# Design review of an antibody Fv against HPr

Target, the phosphocarrier protein HPr of the phosphotransferase system: MVEQMVTIKNRAGIHARPAALLVQTASKFKSKIYIEKESDRINGKSIMGIITLGAGYDTNLKLIADGEDEQDALQALVHLFDSKFEED

Starting Fv: VH: EVKLVESGEGLVKPGGSLKLSCAASGFTFSEALMSWVRQTPEKRLDWVAYILIPGGKKYYADTVKGRFTISRDNARNTLYLQMSSLKSEDTAMYYCTRVEVTVEGWYFDVWGTGTTVTVSS VL: DIVMTQSQKFMSTSVGDRVSVTCKASQNIYGFLAWYQQKSGQSPKVVIYSASNRYSGVPDRFTGSGSGTDFTLTISNVQSEDLAEYFCHQFYDDPWTFGGGTKLEIK

Computed backbone of the complex, before any changes:
Amino acid sequence: MVEQMVTIKNRAGIHARPAALLVQTASKFKSKIYIEKESDRINGKSIMGIITLGAGYDTNLKLIADGEDEQDALQALVHLFDSKFEED
Amino acid sequence: EVKLVESGEGLVKPGGSLKLSCAASGFTFSEALMSWVRQTPEKRLDWVAYILIPGGKKYYADTVKGRFTISRDNARNTLYLQMSSLKSEDTAMYYCTRVEVTVEGWYFDVWGTGTTVTVSS
Amino acid sequence: DIVMTQSQKFMSTSVGDRVSVTCKASQNIYGFLAWYQQKSGQSPKVVIYSASNRYSGVPDRFTGSGSGTDFTLTISNVQSEDLAEYFCHQFYDDPWTFGGGTKLEIK
Repeated sequence: MVEQMVTIKNRAGIHARPAALLVQTASKFKSKIYIEKESDRINGKSIMGIITLGAGYDTNLKLIADGEDEQDALQALVHLFDSKFEED
Repeated sequence: EVKLVESGEGLVKPGGSLKLSCAASGFTFSEALMSWVRQTPEKRLDWVAYILIPGGKKYYADTVKGRFTISRDNARNTLYLQMSSLKSEDTAMYYCTRVEVTVEGWYFDVWGTGTTVTVSS
Repeated sequence: DIVMTQSQKFMSTSVGDRVSVTCKASQNIYGFLAWYQQKSGQSPKVVIYSASNRYSGVPDRFTGSGSGTDFTLTISNVQSEDLAEYFCHQFYDDPWTFGGGTKLEIK
């Protein structure tokens, strides 16, 4: 199991497209993926889970990957946040 | 059978208030994203507000922000829209809608029958 | 706000014809667009979501195409029951905005 903190840096936050990108990326990996906001943990492969976090600009989240490809999964997910989901 | 039925229609003067209700049945209401959409007399459709589950996060169109409050009672399977400081441009048919959320896209998959709000002097 | 423009407010056609309703977004919305049909006296109903996916029960004569800023709803072999107003709607970013509508008339 690996984990890392990330920050939402795109101005619009986790709206329809970033949520779709997260699920699509997470679903490529066999590892279990969780996203945690404060004490709330959701399934990172669930579109409804991600949307219900209601996470906006400058929110800190914990990414958690647990499985045989956990390092690759974590890196791919961190990259989405670092690249601002290819948005401003 | 999935069903949404709005109520609370009314004729109010500018500056007045009105509360709309939407009774939901045929699906697990507490797990659904819900929204209000209105249609003006000119037939334009305007999204008004939506509310996340369980009900703490709410989003509004700029035209209604600060005047309208969306809320839900998950125990009673009911969506609400509290309207205040009403203006003539708020005159419309108000629809309760369910927001379907998929990786491919979002859309209003269920619409109610609508309830009429008229704001006139 | 993302402005959705349907430049044709009215279109007239005949049964059996092919008609295309256009919609233009003021900025890139990728494929986050839906099409709604509204018959007189009824609530709107979704026919296309994600730009090109037919909603369950929608006849295959309805097709959606486009991405980015330019979108089209095409109705092949138009039937009399297709008499309706058609609205495009973006779900890319709030406020979620609709096009002005295109009323399809059948001769």

The site on HPr combines helical residues (A16, R17, A20, V23, Q24, I47, M48, I51, T52) with loop residues (I14, H15, G54, E86, E87). Antibody residues are marked heavy or light, and numbering is sequential along each chain. All structures and changes in binding described here are computed predictions, with no measurement behind them.

At the start, CDR-H2 places heavy L52, I53 and K57 against target I51, T52 and G54, respectively. In CDR-H3, heavy V101, V103 and W106 cover a largely hydrophobic helical surface. Light Y30, F32 and Y92 gather around target H15, A16 and R17.

Round 1. The replacement light D93S makes the design more likely to bind, by the model, and is kept. The aspartate in CDR-L3 only grazes target A12 and H15, and the serine only grazes H15. Shedding a negative charge at the edge of the site may help, but the contacts offer no clear explanation.

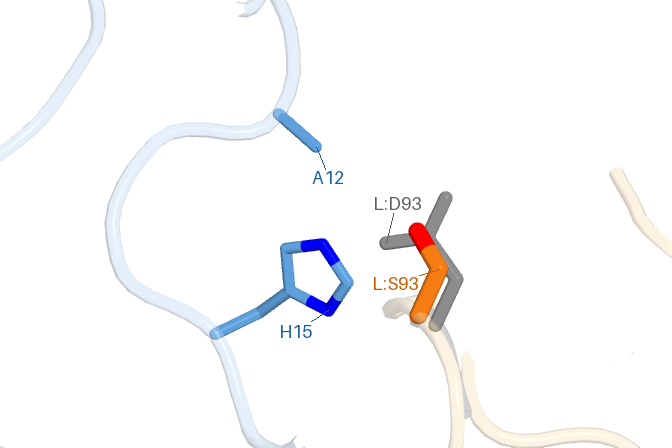
Light D93S, with the old side chain in gray, the new one in orange, and target A12 and H15 in blue. Only one of the repeated predictions is pictured each time, with dashes for its possible hydrogen bonds; the text counts only contacts that most of the models share.

Round 2. Light F32Y, F91Y and Y92Q together are expected to give a weaker binder than the best design so far, and are dropped. Light 32 and 91 keep their contacts. Light Q92 retains the backbone hydrogen bond and packing with target H15, but loses the tyrosine's packing on R17 and its hydrogen bond to E87. That loss is the likeliest cause, and a new hydrogen bond from heavy K57 to the backbone of target T52 apparently does not offset it.

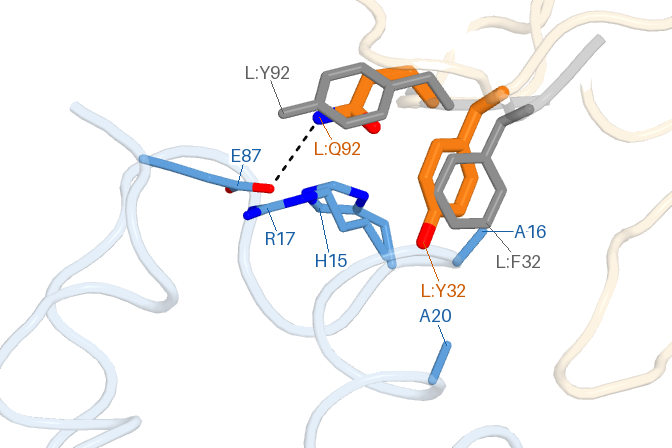
Light Y92Q and F32Y beside target H15, A16, R17 and E87.

Round 3. With light Y30W and D94N, the design is expected to be a stronger binder, and both carry forward. In CDR-L1, tryptophan lies against target R17 as tyrosine does, and its larger ring may offer more surface to the arginine's flat, charged group. Light 94 has no lasting target contact before or after, though it loses a negative charge. The two contributions cannot be separated.

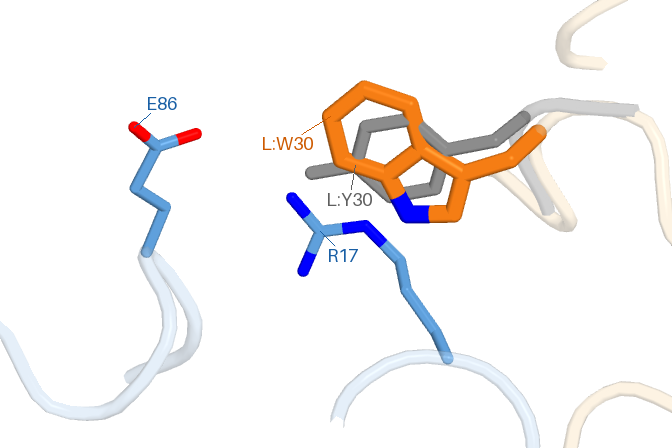
Light Y30W with target R17 and E86.

Round 4. Heavy L52V, heavy K57Q and light F91Y raise the modelled likelihood of binding, so all three stay. Heavy V52 keeps the leucine's contacts with target I51 and T52. Heavy 57 trades packing on target G54 for packing on T52 and hydrogen bonds to the backbone of both. It also sheds a positive charge that lies near target K37 in the starting design, which may help. Light 91 still just brushes target A16. Elsewhere, heavy I53 gains contact with target M48 and heavy V103 loses A20. No single replacement can take the credit.

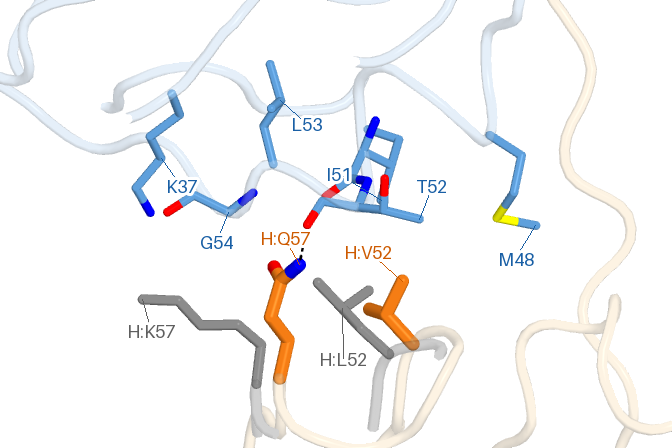
Heavy K57Q and L52V with target K37, M48, I51, T52 and G54.

Round 5. Heavy Q57L with light P95L yields a stronger expected binder, which becomes the best design so far. Heavy L57 gives up the glutamine's hydrogen bonds and rests against both target T52 and G54. This suggests that nonpolar packing can serve here in place of polar bonds, which must compete with water. Neither residue at light 95 holds a target contact, but removing a proline could alter the loop and contribute.

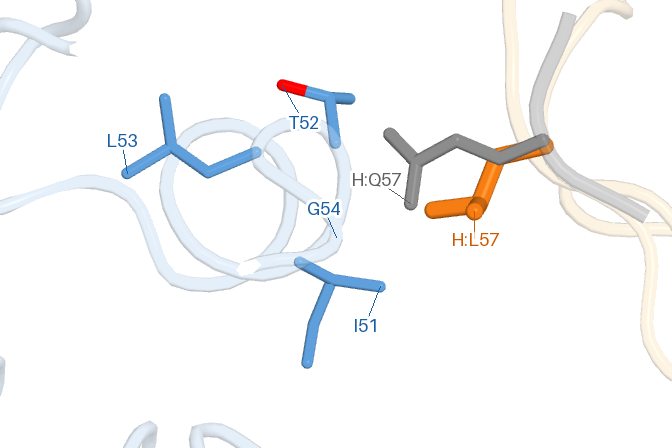
Heavy Q57L beside target I51, T52, L53 and G54.

Round 6. Light W30Q and Y92K leave the design far less likely to bind, by the model, and are rejected. Both original rings lie against target R17, and light Y92 also engages H15 and E87. The variant cannot be placed reliably on HPr, so its contacts are unknown. Removing two rings while bringing a lysine near an arginine is a plausible cause.

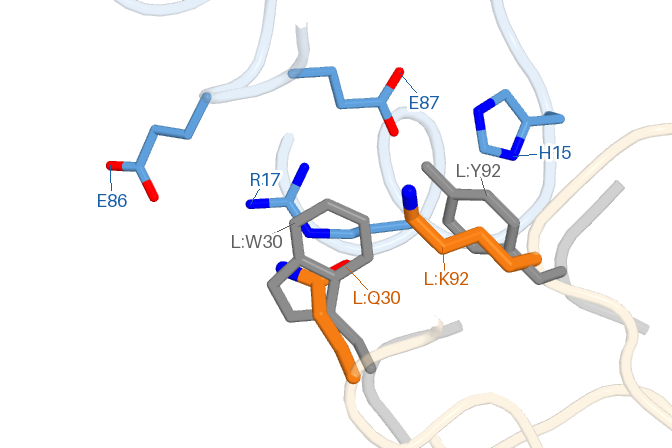
Light Y92K and W30Q with target H15, R17, E86 and E87.

Round 7. Heavy V52P alone is expected to weaken binding, and valine stays. The valine's packing on target I51 and T52 disappears, and heavy L57 loses its contact with T52 too. Proline restricts the backbone and lacks an amide hydrogen, so it may bend CDR-H2 out of a useful shape.

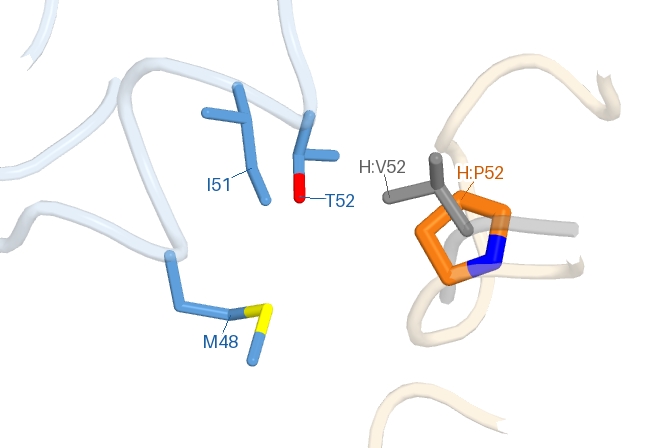
Heavy V52P near target M48, I51 and T52.

Round 8. Pairing heavy I53T with light S93G makes binding less likely, by the model, and neither is kept. Heavy 53 still meets target M48, and light 93 still skims H15, so the contacts do not explain the result. Threonine may be a poorer partner for the nonpolar methionine, or glycine may loosen CDR-L3.

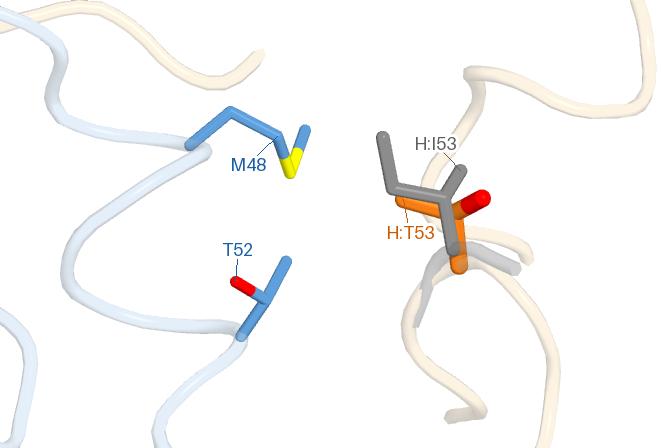
Heavy I53T with target M48 and T52.

Round 9. Heavy Y59P, heavy V103G and light Y91W are expected to make a far weaker binder, and are discarded. Beforehand, heavy V103 sits against target V23 and Q24, while heavy Y59 and light Y91 have only marginal contact with G54 and A16, respectively. No dependable bound structure emerges for the variant. Lost packing, a proline in CDR-H2 and a bulkier light 91 could each contribute.

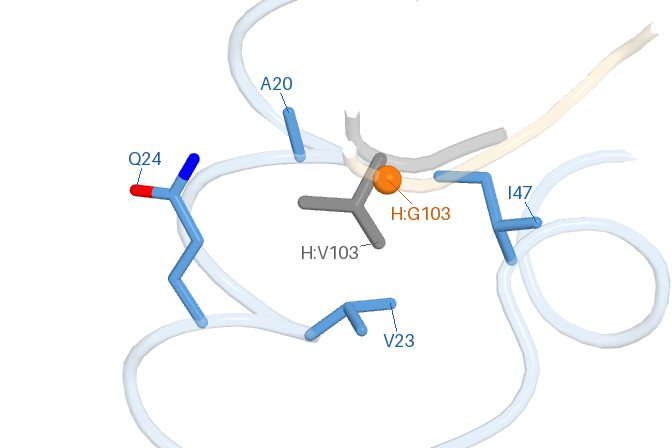
Heavy V103G with target A20, V23, Q24 and I47.

Round 10. With heavy V101L, heavy V103S and light Y92K, binding is far less likely, by the model, and the best design so far stands. The replacements affect three patches at once: target I47 and M48 under heavy 101, V23 and Q24 under heavy 103, and H15, R17 and E87 around light 92. The variant's position on HPr is too uncertain to show which contacts survive. Light Y92K also features in round 6, but neither round isolates it.

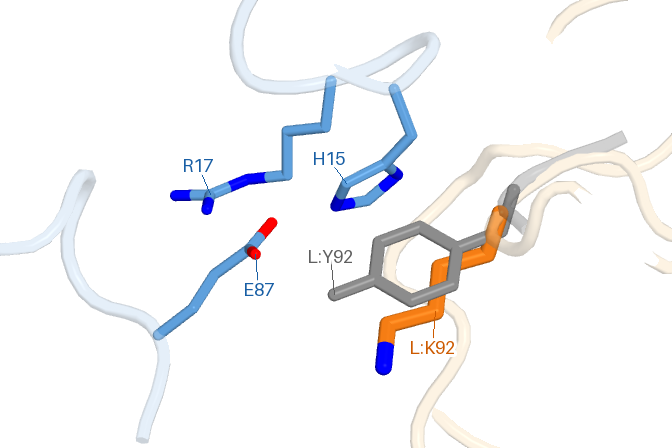
Light Y92K, laid onto the earlier design's pose, with target H15, R17 and E87.

Round 11. Light W30V gives a weaker expected binder and is not adopted. Tryptophan packs against target R17, whereas valine hardly reaches it. Light Y91 settles more closely on target A16, evidently without making up the difference. As a lone replacement, this supports the inference that light 30 needs a large side chain, probably an aromatic one.

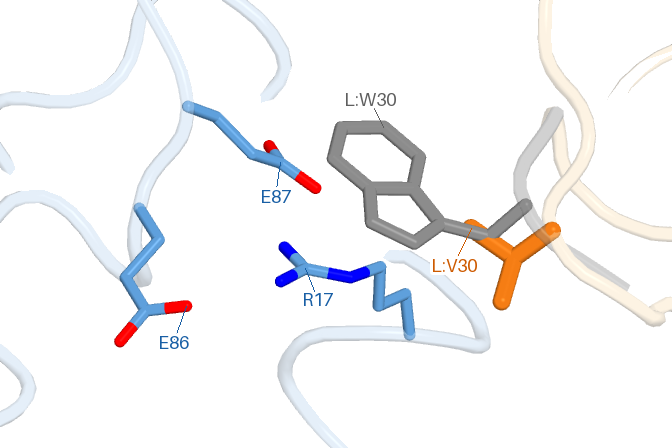
Light W30V beside target R17, E86 and E87.

Round 12. Heavy V52I, V101T and V103A sharply lower the modelled likelihood of binding, and all three valines stay. Heavy I52 keeps target I51 but loses T52, and heavy T101 keeps M48 but loses I47. Heavy A103 still meets target V23, while a backbone hydrogen bond replaces its packing on Q24. These modest chemical changes seem to add up to a loss of packing that the new bond cannot repay.

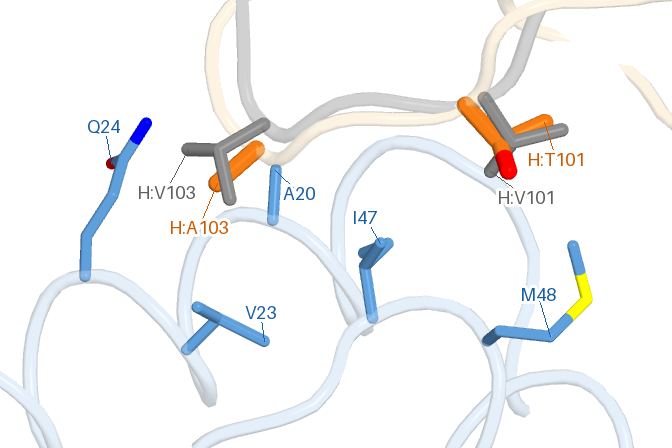
Heavy V103A and V101T with target V23, Q24, I47 and M48.

Round 13. Combining heavy V101T with light Y92L and S93A is expected to produce a far weaker binder, so none carries forward. Heavy V101 normally covers target I47 and M48, light Y92 engages H15, R17 and E87, and light S93 is peripheral. The variant has no trustworthy placement from which to read new contacts. Disturbing both chains' footholds together may explain the size of the drop.

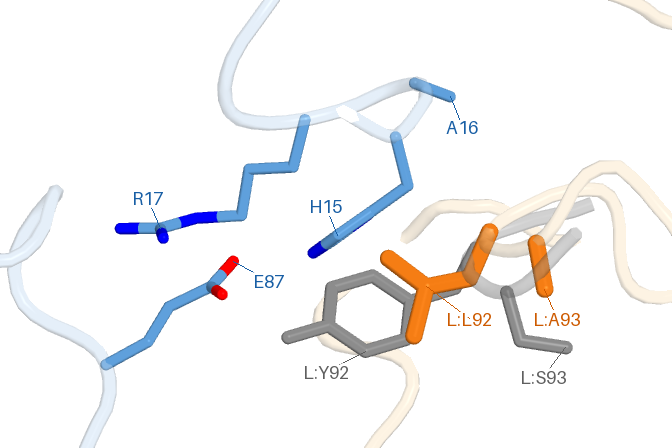
Light Y92L and S93A near target H15, A16, R17 and E87.

Round 14. Heavy L57I and the reversion light Y91F make the design less likely to bind, by the model, and are set aside. Heavy I57 keeps target G54 but loses T52, perhaps because isoleucine branches closer to the backbone than leucine. Light 91 only brushes target A16 with either ring, although a role for its hydroxyl cannot be excluded.

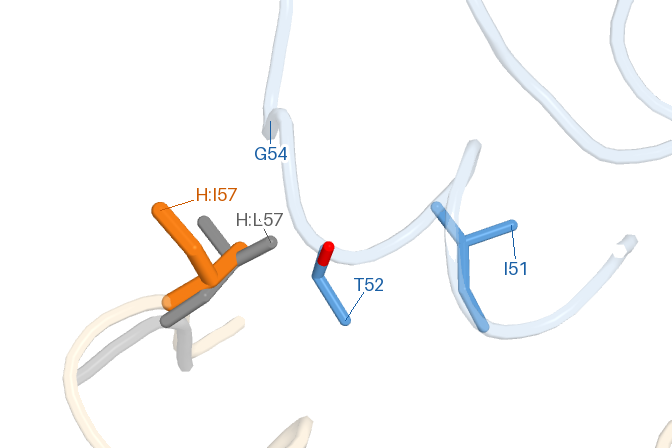
Heavy L57I with target I51, T52 and G54.

Round 15. Heavy I53L plus light Y92L is expected to be a weaker binder and is not kept. Heavy 53 exchanges packing on target M48 for a glancing contact with T52, and heavy V52 loses T52. Light L92 preserves the tyrosine's contacts with target H15 and R17, but not the hydrogen bond to E87. Either chain's losses could account for the outcome.

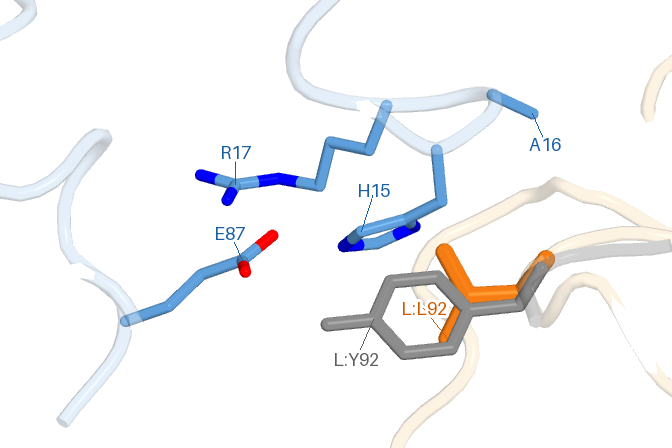
Light Y92L beside target H15, A16, R17 and E87.

The best design overall is the one from round 5, carrying heavy L52V and K57L with light Y30W, F91Y, D93S, D94N and P95L. By the model, it is far more likely to bind than the starting Fv, and its interface is predicted with confidence.

Final Fv: VH: EVKLVESGEGLVKPGGSLKLSCAASGFTFSEALMSWVRQTPEKRLDWVAYIVIPGGLKYYADTVKGRFTISRDNARNTLYLQMSSLKSEDTAMYYCTRVEVTVEGWYFDVWGTGTTVTVSS VL: DIVMTQSQKFMSTSVGDRVSVTCKASQNIWGFLAWYQQKSGQSPKVVIYSASNRYSGVPDRFTGSGSGTDFTLTISNVQSEDLAEYFCHQYYSNLWTFGGGTKLEIK

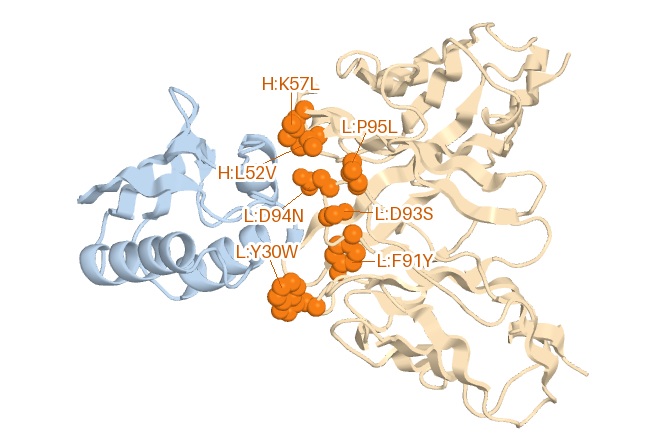
The whole final complex, with HPr in pale blue, the Fv in pale orange, and side chains that differ from the start as orange spheres.

On the light chain, the predictions favor aromatic rings around target R17: tryptophan at light 30, phenylalanine at 32, and tyrosine at 92, which also hydrogen-bonds to target H15 and E87. On the heavy chain, they favor nonpolar side chains of particular shapes. Heavy V52, I53 and L57 cover target M48, I51, T52 and G54, while heavy V101 covers I47 and M48, and heavy V103 covers V23 and Q24. Heavy W106 spans target A16 and I51, but no round tests it.

The predictions argue most directly against proline at heavy 52, valine at light 30 and aspartate at light 93. With less certainty, because the replacements come in groups, they also argue against giving up light Y92, putting smaller or polar residues at heavy 101 and 103, and treating leucine and isoleucine as interchangeable in CDR-H2.